Side-chain changes in a minibinder against Se109

The target is Se109, from Alphabaculovirus: MFAFEHKLSGIFVTVYFDTQRFYFDYEDLTILIKYFGGKVCDKRKLQKLSKWKCLNLTKTLRLLRCYTKSYHVKKFIIDSICPVLINFKR

The starting binder has 92 residues: SAEEFKKILEEILAELYDGSLDKEEISRQADRSLEIARASILSDSDAYAVYLPYSFKGLSDEKKEKKLKRAARRLRKAFKKFRKSVEEELKQ

Folding the sequences together gives this model.
């Protein structure tokens, strides 16, 4: 299990590991998206995702498409979180 | 301090493993977590990274989910204190 603190906001994103895959905490992701001023822009797709407590990377990227202004969170995940997770698996 | 953070890491690991990991291994895993956390504080990344060496199968087990969420909250709280103490030392 990892916790990643976004340095500017102080908001954490928790990442769970089940020995094969990494799962992002749904609530933590939504808090960080809202910090950057994200607003829901696809309620239908969001409702399907919101029933999950944790999202794999693919579903996390789909979640970001459900919000406006999600670019900074996407960049944070891809540039700051994913490299750490990839190196951990090695 | 690093000692306080390591003690909290050991407590969290002991609770999660519930006696299935001996004290010496808990200490080694806590040291690894401390090393990763310290390195992330010193990095140029947009993220501080904190690792807790615990993995699980499935999130459908409600008891395991509650334990993991509680552990995540404790880890985040402890790391914030540790990070602030490291940043304070760097100011001196």
């Amino acid at each position: 299990m990892f916790a990643f603190e976004h340095k500017l906001s102080g908001i954490f994103v928790t990442v769970y590991f089940d020995t094969q895959r990494f799962y992002f905490d749904y609530e933590d992701l939504t808090i960080l998206i809202k910090y950057f001023g994200g607003k829901v822009c696809d309620k239908r797709k969001l409702q399907k995702l919101s029933k999950w407590k944790c999202l794999n990377l693919t579903k996390t990227l789909r979640l970001l498409r459900c919000y406006t202004k999600s670019y900074h969170v996407k960049k944070f995940i891809i540039d700051s979180i994913c490299p750490v997770l990839i190196n951990f698996k090695r | 301090s690093a000692e306080e953070f390591k003690k909290i890491l050991e407590e969290i690991l002991a609770e999660l493993y519930d006696g299935s990991l001996d004290k010496e291994e808990i200490s080694r895993q806590a040291d690894r977590s401390l090393e990763i956390a310290r390195a992330s504080i010193l990095s140029d990344s947009d993220a501080y990274a904190v690792y807790l060496p615990y993995s699980f199968k499935g999130l459908s087990d409600e008891k395991k989910e509650k334990k993991l969420k509680r552990a995540a909250r404790r880890l985040r709280k402890a790391f914030k204190k540790f990070r602030k103490s490291v940043e304070e030392e760097l100011k001196q």

The binder's strand pairs with the target's first strand, with backbone hydrogen bonds running from target Met1 to Lys7. The following loop meets target Tyr16 and Phe17, and the binder's third helix lies across target Phe12 and the charged Asp25, Asp28 and Lys53. All structures and binding outcomes here are computed, not measured. Mutations are always in the binder, and the starting sequence is the first working design.

Introducing Tyr48 to Arg and Arg76 to Lys raises the predicted affinity. On the strand, Arg48 keeps the tyrosine's backbone pairing and packing and adds a salt bridge to target Glu5. In the third helix, Lys76 retains the salt bridge to target Asp28 and gains a hydrogen bond to Thr14. Either new polar contact could explain the gain, and both mutations are carried forward.

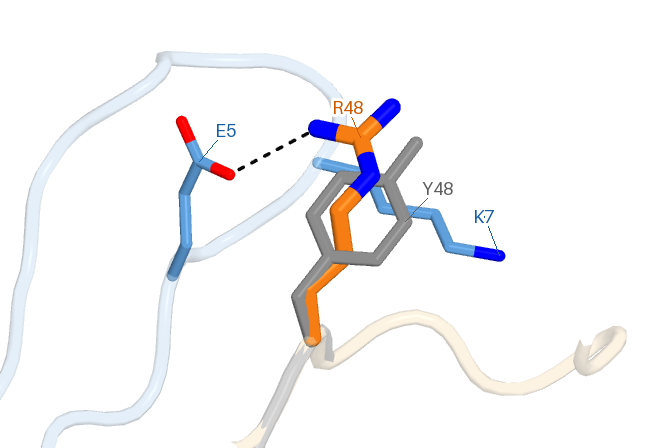
Tyr48 to Arg beside target Glu5 and Lys7, with the old side chain gray, the new one orange and target residues blue. Here and below, any dashes link polar atoms that lie close in one sampled model; the description keeps to bonds found in a majority of the models.

If Phe56 becomes Leu and Lys69 becomes Arg, the mutant is predicted to roughly match the working design. Leucine preserves the loop's packing on target Tyr16, Phe17 and Asp18. Arg69 gives up the salt bridge to target Asp25 and sits near the like charge of Lys53, at no evident net cost. Neither is kept.

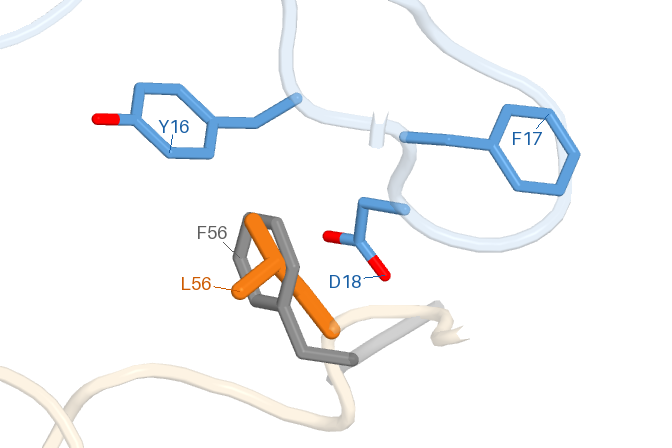
Phe56 to Leu, with target Tyr16, Phe17 and Asp18.

The Ala49 to Val mutant's predicted affinity increases. Both residues pack on target Phe4, but valine offers more nonpolar surface, and its branched side chain favors strand geometry. Either property could account for the improvement. Val49 joins the working design.

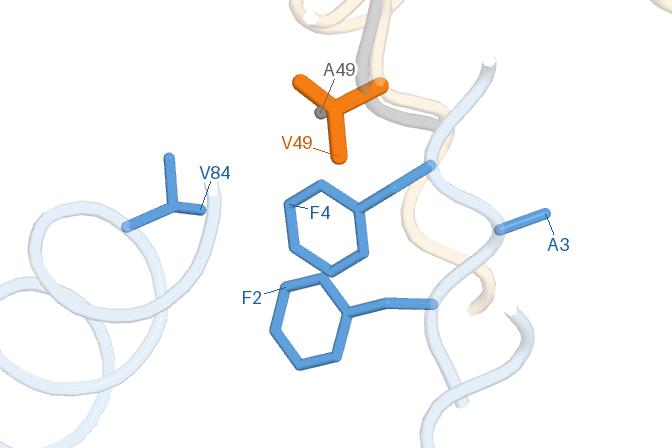
Ala49 to Val, with target Phe2, Ala3, Phe4 and Val84.

With Lys69 to Phe and Ala72 to Phe, the modelled complex seems just as tightly bound. Phe69 trades the salt bridge to target Asp25 for packing on Tyr16, and Phe72 reaches target Met1, Phe2, Ala3 and Thr14. Binder residues 55 and 56 lose their packing on target Phe17, perhaps cancelling any benefit. The working design stands.

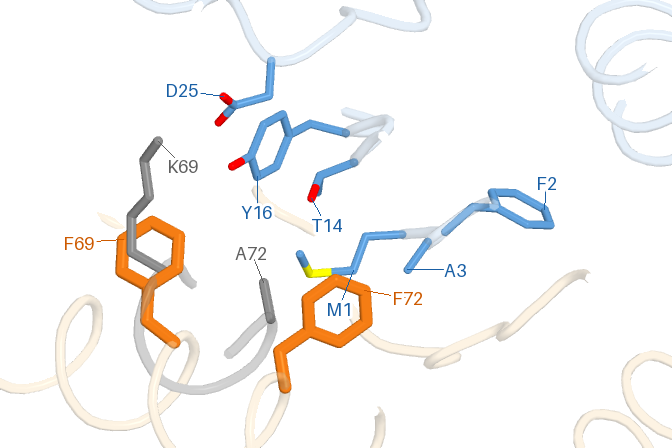
Ala72 to Phe and Lys69 to Phe, with target Met1, Phe2, Ala3, Thr14, Tyr16 and Asp25.

Introducing Tyr51 to Arg and Leu59 to Pro raises the computed affinity. Arg51 packs on target Phe2 and Phe88 as tyrosine did, and binder Ile36 now reaches Phe88 too. Arginine can lie favorably against aromatic rings, while Pro59, which has no steady target contact, may stiffen its loop. Their shares cannot be separated, and both are adopted.

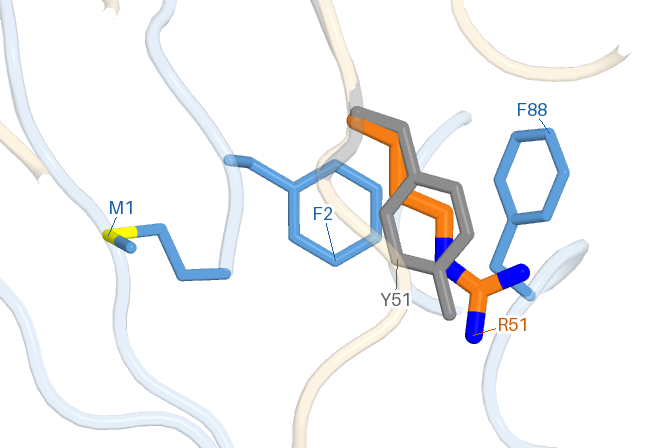
Tyr51 to Arg, with target Met1, Phe2 and Phe88.

If Arg51 returns to Tyr and Lys76 to Arg, the working design is expected to remain the better binder. The hydrogen bond from position 76 to target Thr14 disappears, as does the packing of binder Ile36 on target Phe88. At least one of the two replaced residues therefore seems useful, and both stay.

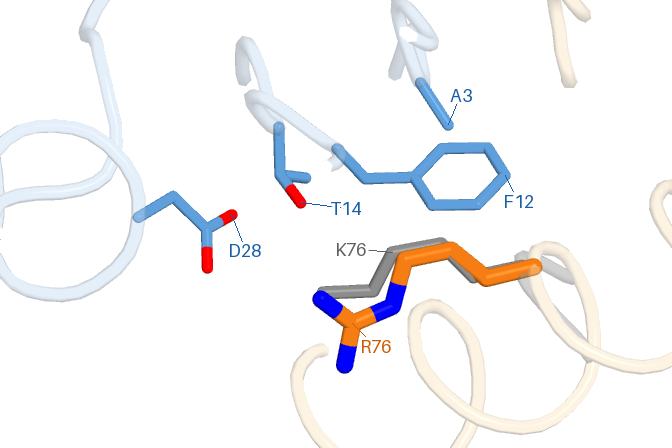
Lys76 to Arg, with target Ala3, Phe12, Thr14 and Asp28.

The Glu65 to Met mutant's predicted affinity is about unchanged. This third-helix position exchanges a salt bridge to target Lys53 for packing on Tyr16, apparently an even trade. The working design keeps Glu65.

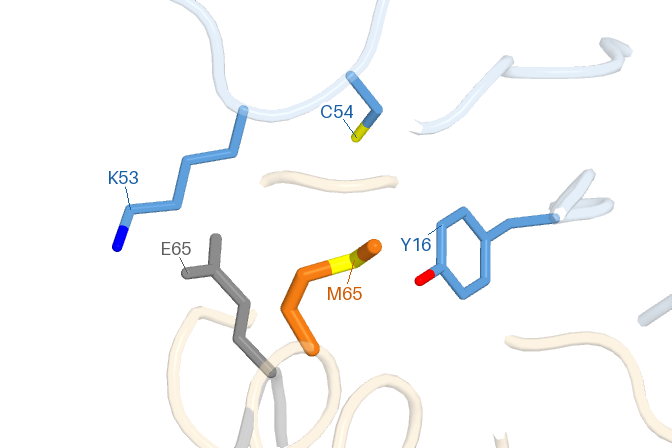
Glu65 to Met, with target Tyr16, Lys53 and Cys54.

With Ser55 to Pro, the modelled complex seems more loosely bound. Serine rests against target Phe17, whereas proline only grazes it, and binder Phe56 also loses its packing there. Proline's restricted backbone probably fits this part of the loop poorly. It is discarded.

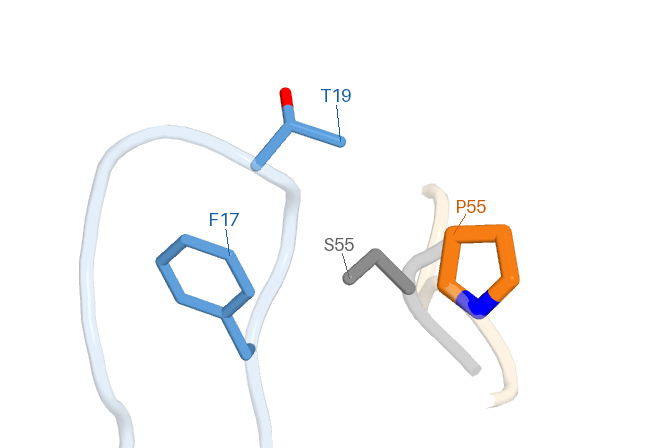
Ser55 to Pro, with target Phe17 and Thr19.

Introducing Ser55 to Gln and Lys69 to Met leaves the predicted affinity about the same. The longer Gln55 touches target Thr19 as well as Phe17. Met69 packs on target Lys53, but the salt bridges from binder positions 69 and 65 are both lost. Gains and losses appear to balance, and the working design is unchanged.

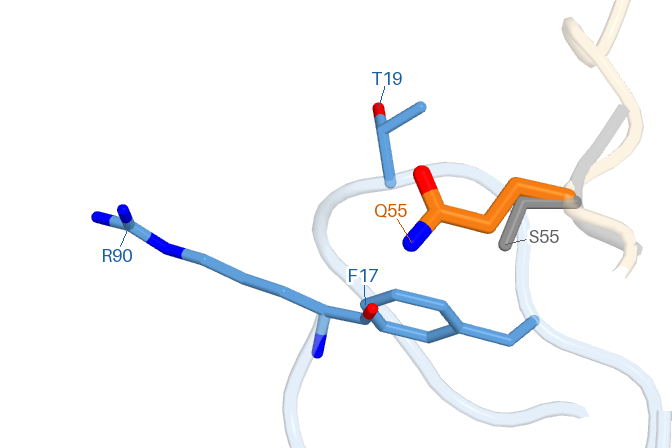
Ser55 to Gln, with target Phe17, Thr19 and Arg90.

If Val49 and Glu65 both become Ala, the working design is predicted to bind better than the mutant. Ala49 presents less surface to target Phe4, undoing an earlier gain. Ala65 loses the salt bridge to target Lys53 and, unlike methionine, supplies no packing in return. Both may contribute, and neither is retained.

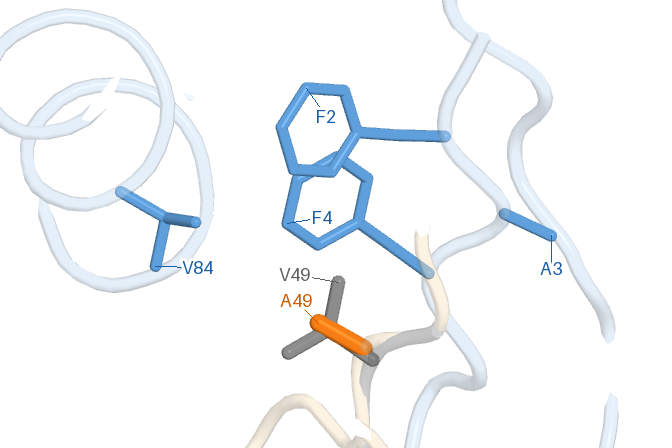
Val49 to Ala, with target Phe2, Ala3, Phe4 and Val84.

The mutant combining Val49 to Asp, Arg51 to His, Lys69 to Leu and Lys76 to Trp shows a large decrease in predicted affinity. Asp49 puts a charge against the nonpolar ring of target Phe4, and His51 no longer reaches target Phe88. Leu69 and Trp76 forfeit the salt bridges to target Asp25 and Asp28, although binder Arg73 picks up the latter. No single mutation can be blamed, and the set is dropped.

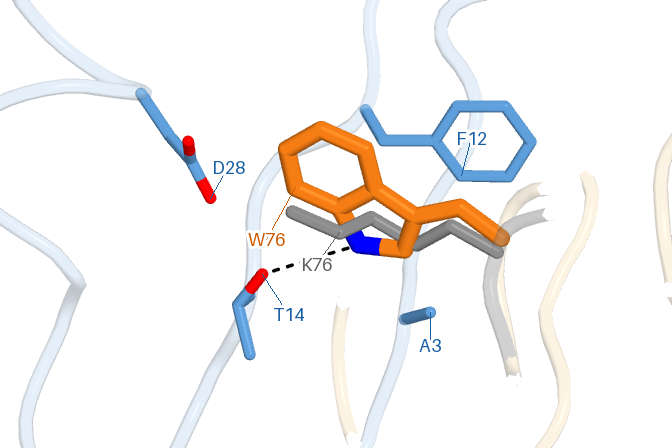
Lys76 to Trp, with target Ala3, Phe12, Thr14 and Asp28.

With Phe79 to Leu and Arg83 to Leu, the modelled complex seems much more loosely bound. Late in the third helix, Leu79 still packs on target Phe12, but without an aromatic ring. Leu83 touches target Glu5 but cannot form arginine's salt bridge. Simple contact evidently does not replace the ring, the charge, or both, so the originals remain.

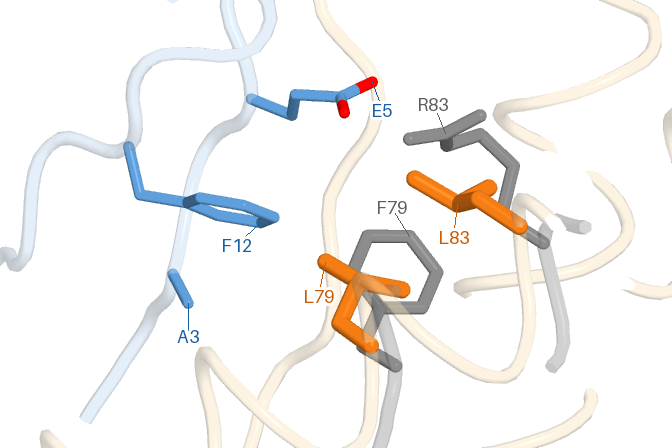
Phe79 to Leu and Arg83 to Leu, with target Ala3, Glu5 and Phe12.

Introducing Arg51 to Tyr, Pro53 to Asn, Ser55 to Pro and Lys76 to Arg lowers the predicted affinity. Position 53 has no steady target contact either way. The others repeat earlier unfavorable changes, again with less packing on target Phe17 and Phe88 and no hydrogen bond to Thr14. Binder Tyr54 also loses its backbone bond to target Met1. None is kept.

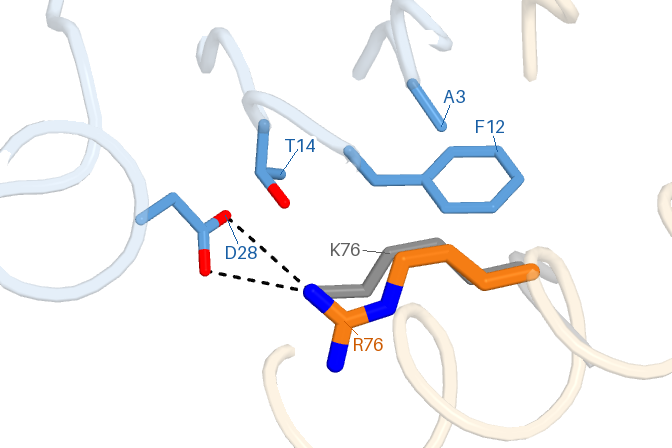
Lys76 to Arg in this combination, with target Ala3, Phe12, Thr14 and Asp28.

If Ala47 becomes Glu and Arg48 becomes Ile, the working design is expected to be by far the better binder. Glu47 loses alanine's packing on target Phe76. Ile48 loses both the salt bridge and the backbone pairing with target Glu5, and lies loosely near target Met1 to Phe4, suggesting a displaced strand. The pair is rejected.

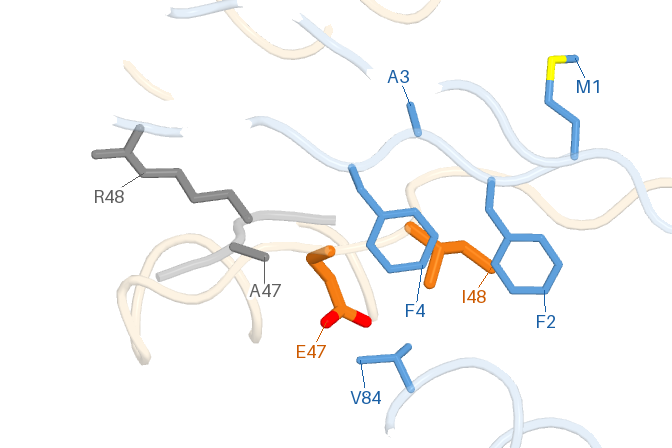
Arg48 to Ile and Ala47 to Glu, with target Met1, Phe2, Ala3, Phe4 and Val84 and the old binder laid onto the new pose.

The mutant combining Arg38 to Tyr, Ser55 to Gln, Glu65 to Met and Lys69 to Met gains predicted affinity. Gln55 spans target Phe17 and Thr19, Met65 packs on target Tyr16 and Cys54, and Met69 on target Lys53. Binder Pro59 now meets target Tyr23. These three substitutions were neutral in earlier mutants, so they may cooperate: once Met69 is present, Glu65 has lost its salt bridge anyway. Tyr38, in the second helix, has no steady target contact but could help indirectly. All four enter the working design.

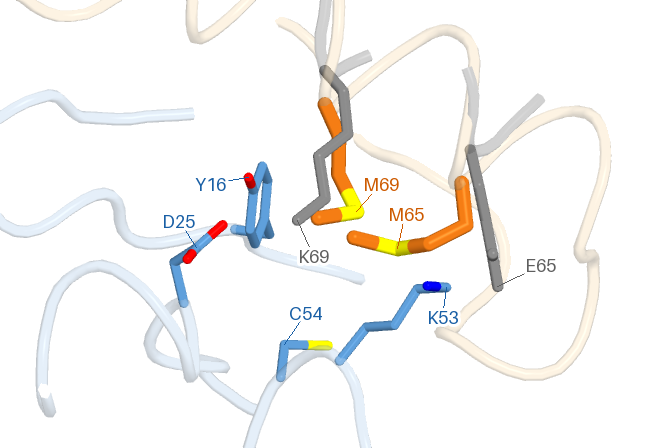
Lys69 to Met and Glu65 to Met, with target Tyr16, Asp25, Lys53 and Cys54.

With Arg48 to Phe and Ala72 to Leu, the modelled complex seems far more loosely bound. The strand slips by two residues, so that Phe48 pairs with target Ala3 instead of Glu5, and binder Asp46 and Ala47 leave target Phe76. Leu72 packs on target Met1 rather than Tyr16. Losing the salt bridge may ease the slip, but Tyr48 held the register without one, so the bulkier Leu72 may share responsibility. Neither is adopted.

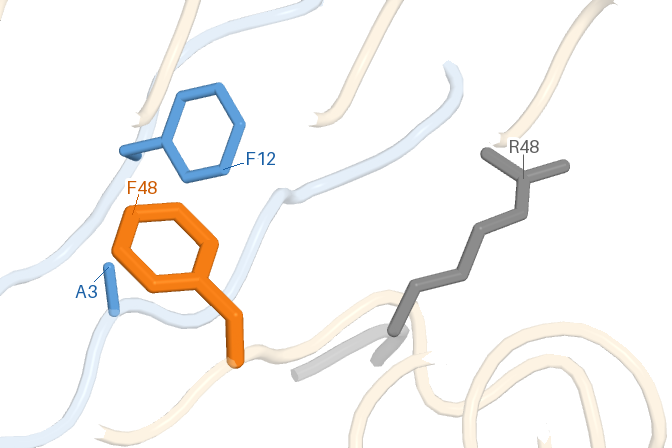
Arg48 to Phe, with target Ala3 and Phe12 and the old binder laid onto the new pose.

Introducing Phe56 to Ile roughly maintains the predicted affinity. Isoleucine stops packing on target Tyr16, Phe17 and Tyr23 but keeps the contact with Asp18 and the backbone hydrogen bond to Phe17. As with leucine, this suggests that the ring is dispensable. The working design keeps Phe56.

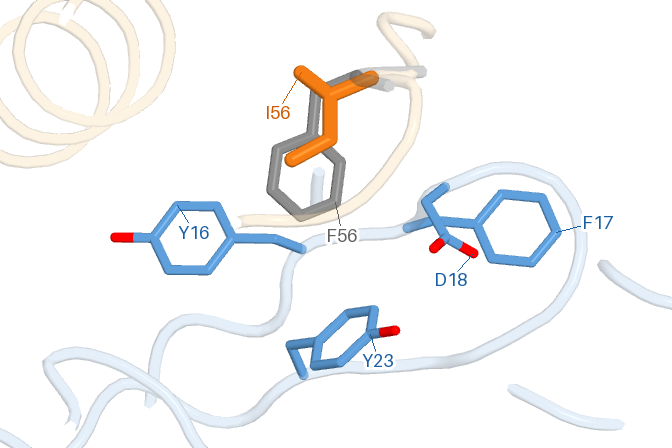
Phe56 to Ile, with target Tyr16, Phe17, Asp18 and Tyr23.

The best design overall carries Tyr38, Arg48, Val49, Arg51, Gln55, Pro59, Met65, Met69 and Lys76. It has a confidently modelled interface and is predicted to bind far better than the start.

Its sequence is: SAEEFKKILEEILAELYDGSLDKEEISRQADRSLEIAYASILSDSDARVVRLPYQFKGPSDEKKMKKLMRAARRLKKAFKKFRKSVEEELKQ

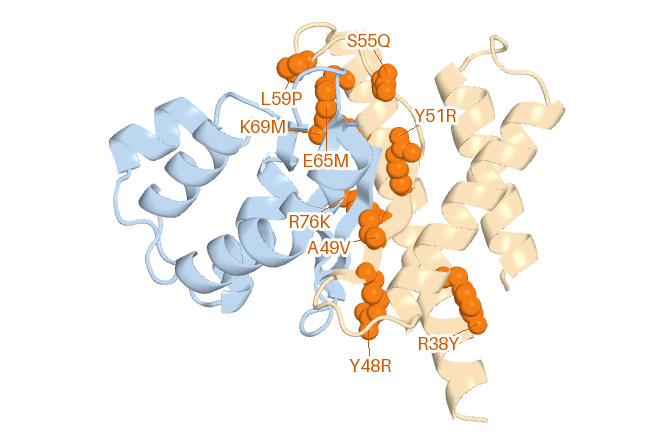
The final complex, with the target pale blue, the binder pale orange and side chains that differ from the start as orange spheres.

The predictions favor a binder whose residues 46 to 54 pair in register with target Met1 to Lys7. Along that strand, they favor a small residue at 47 against target Phe76, valine at 49 against Phe4, and arginines at 48 beside Glu5 and at 51 beside Phe2 and Phe88, though neither arginine was tested alone. In the third helix, the favored set is Phe79 over target Phe12, Lys76 for Thr14 and Asp28, and Arg83 for Glu5. Near target Tyr16 and Lys53, the salt bridges seem replaceable by methionine packing at 65 and 69, while position 56 accepts several large hydrophobic residues.

The predictions argue against proline at 55. Less certainly, because they came in combinations, they also disfavor an acidic residue at 47 or 49, a purely nonpolar one at 48, and leucines at 79 and 83.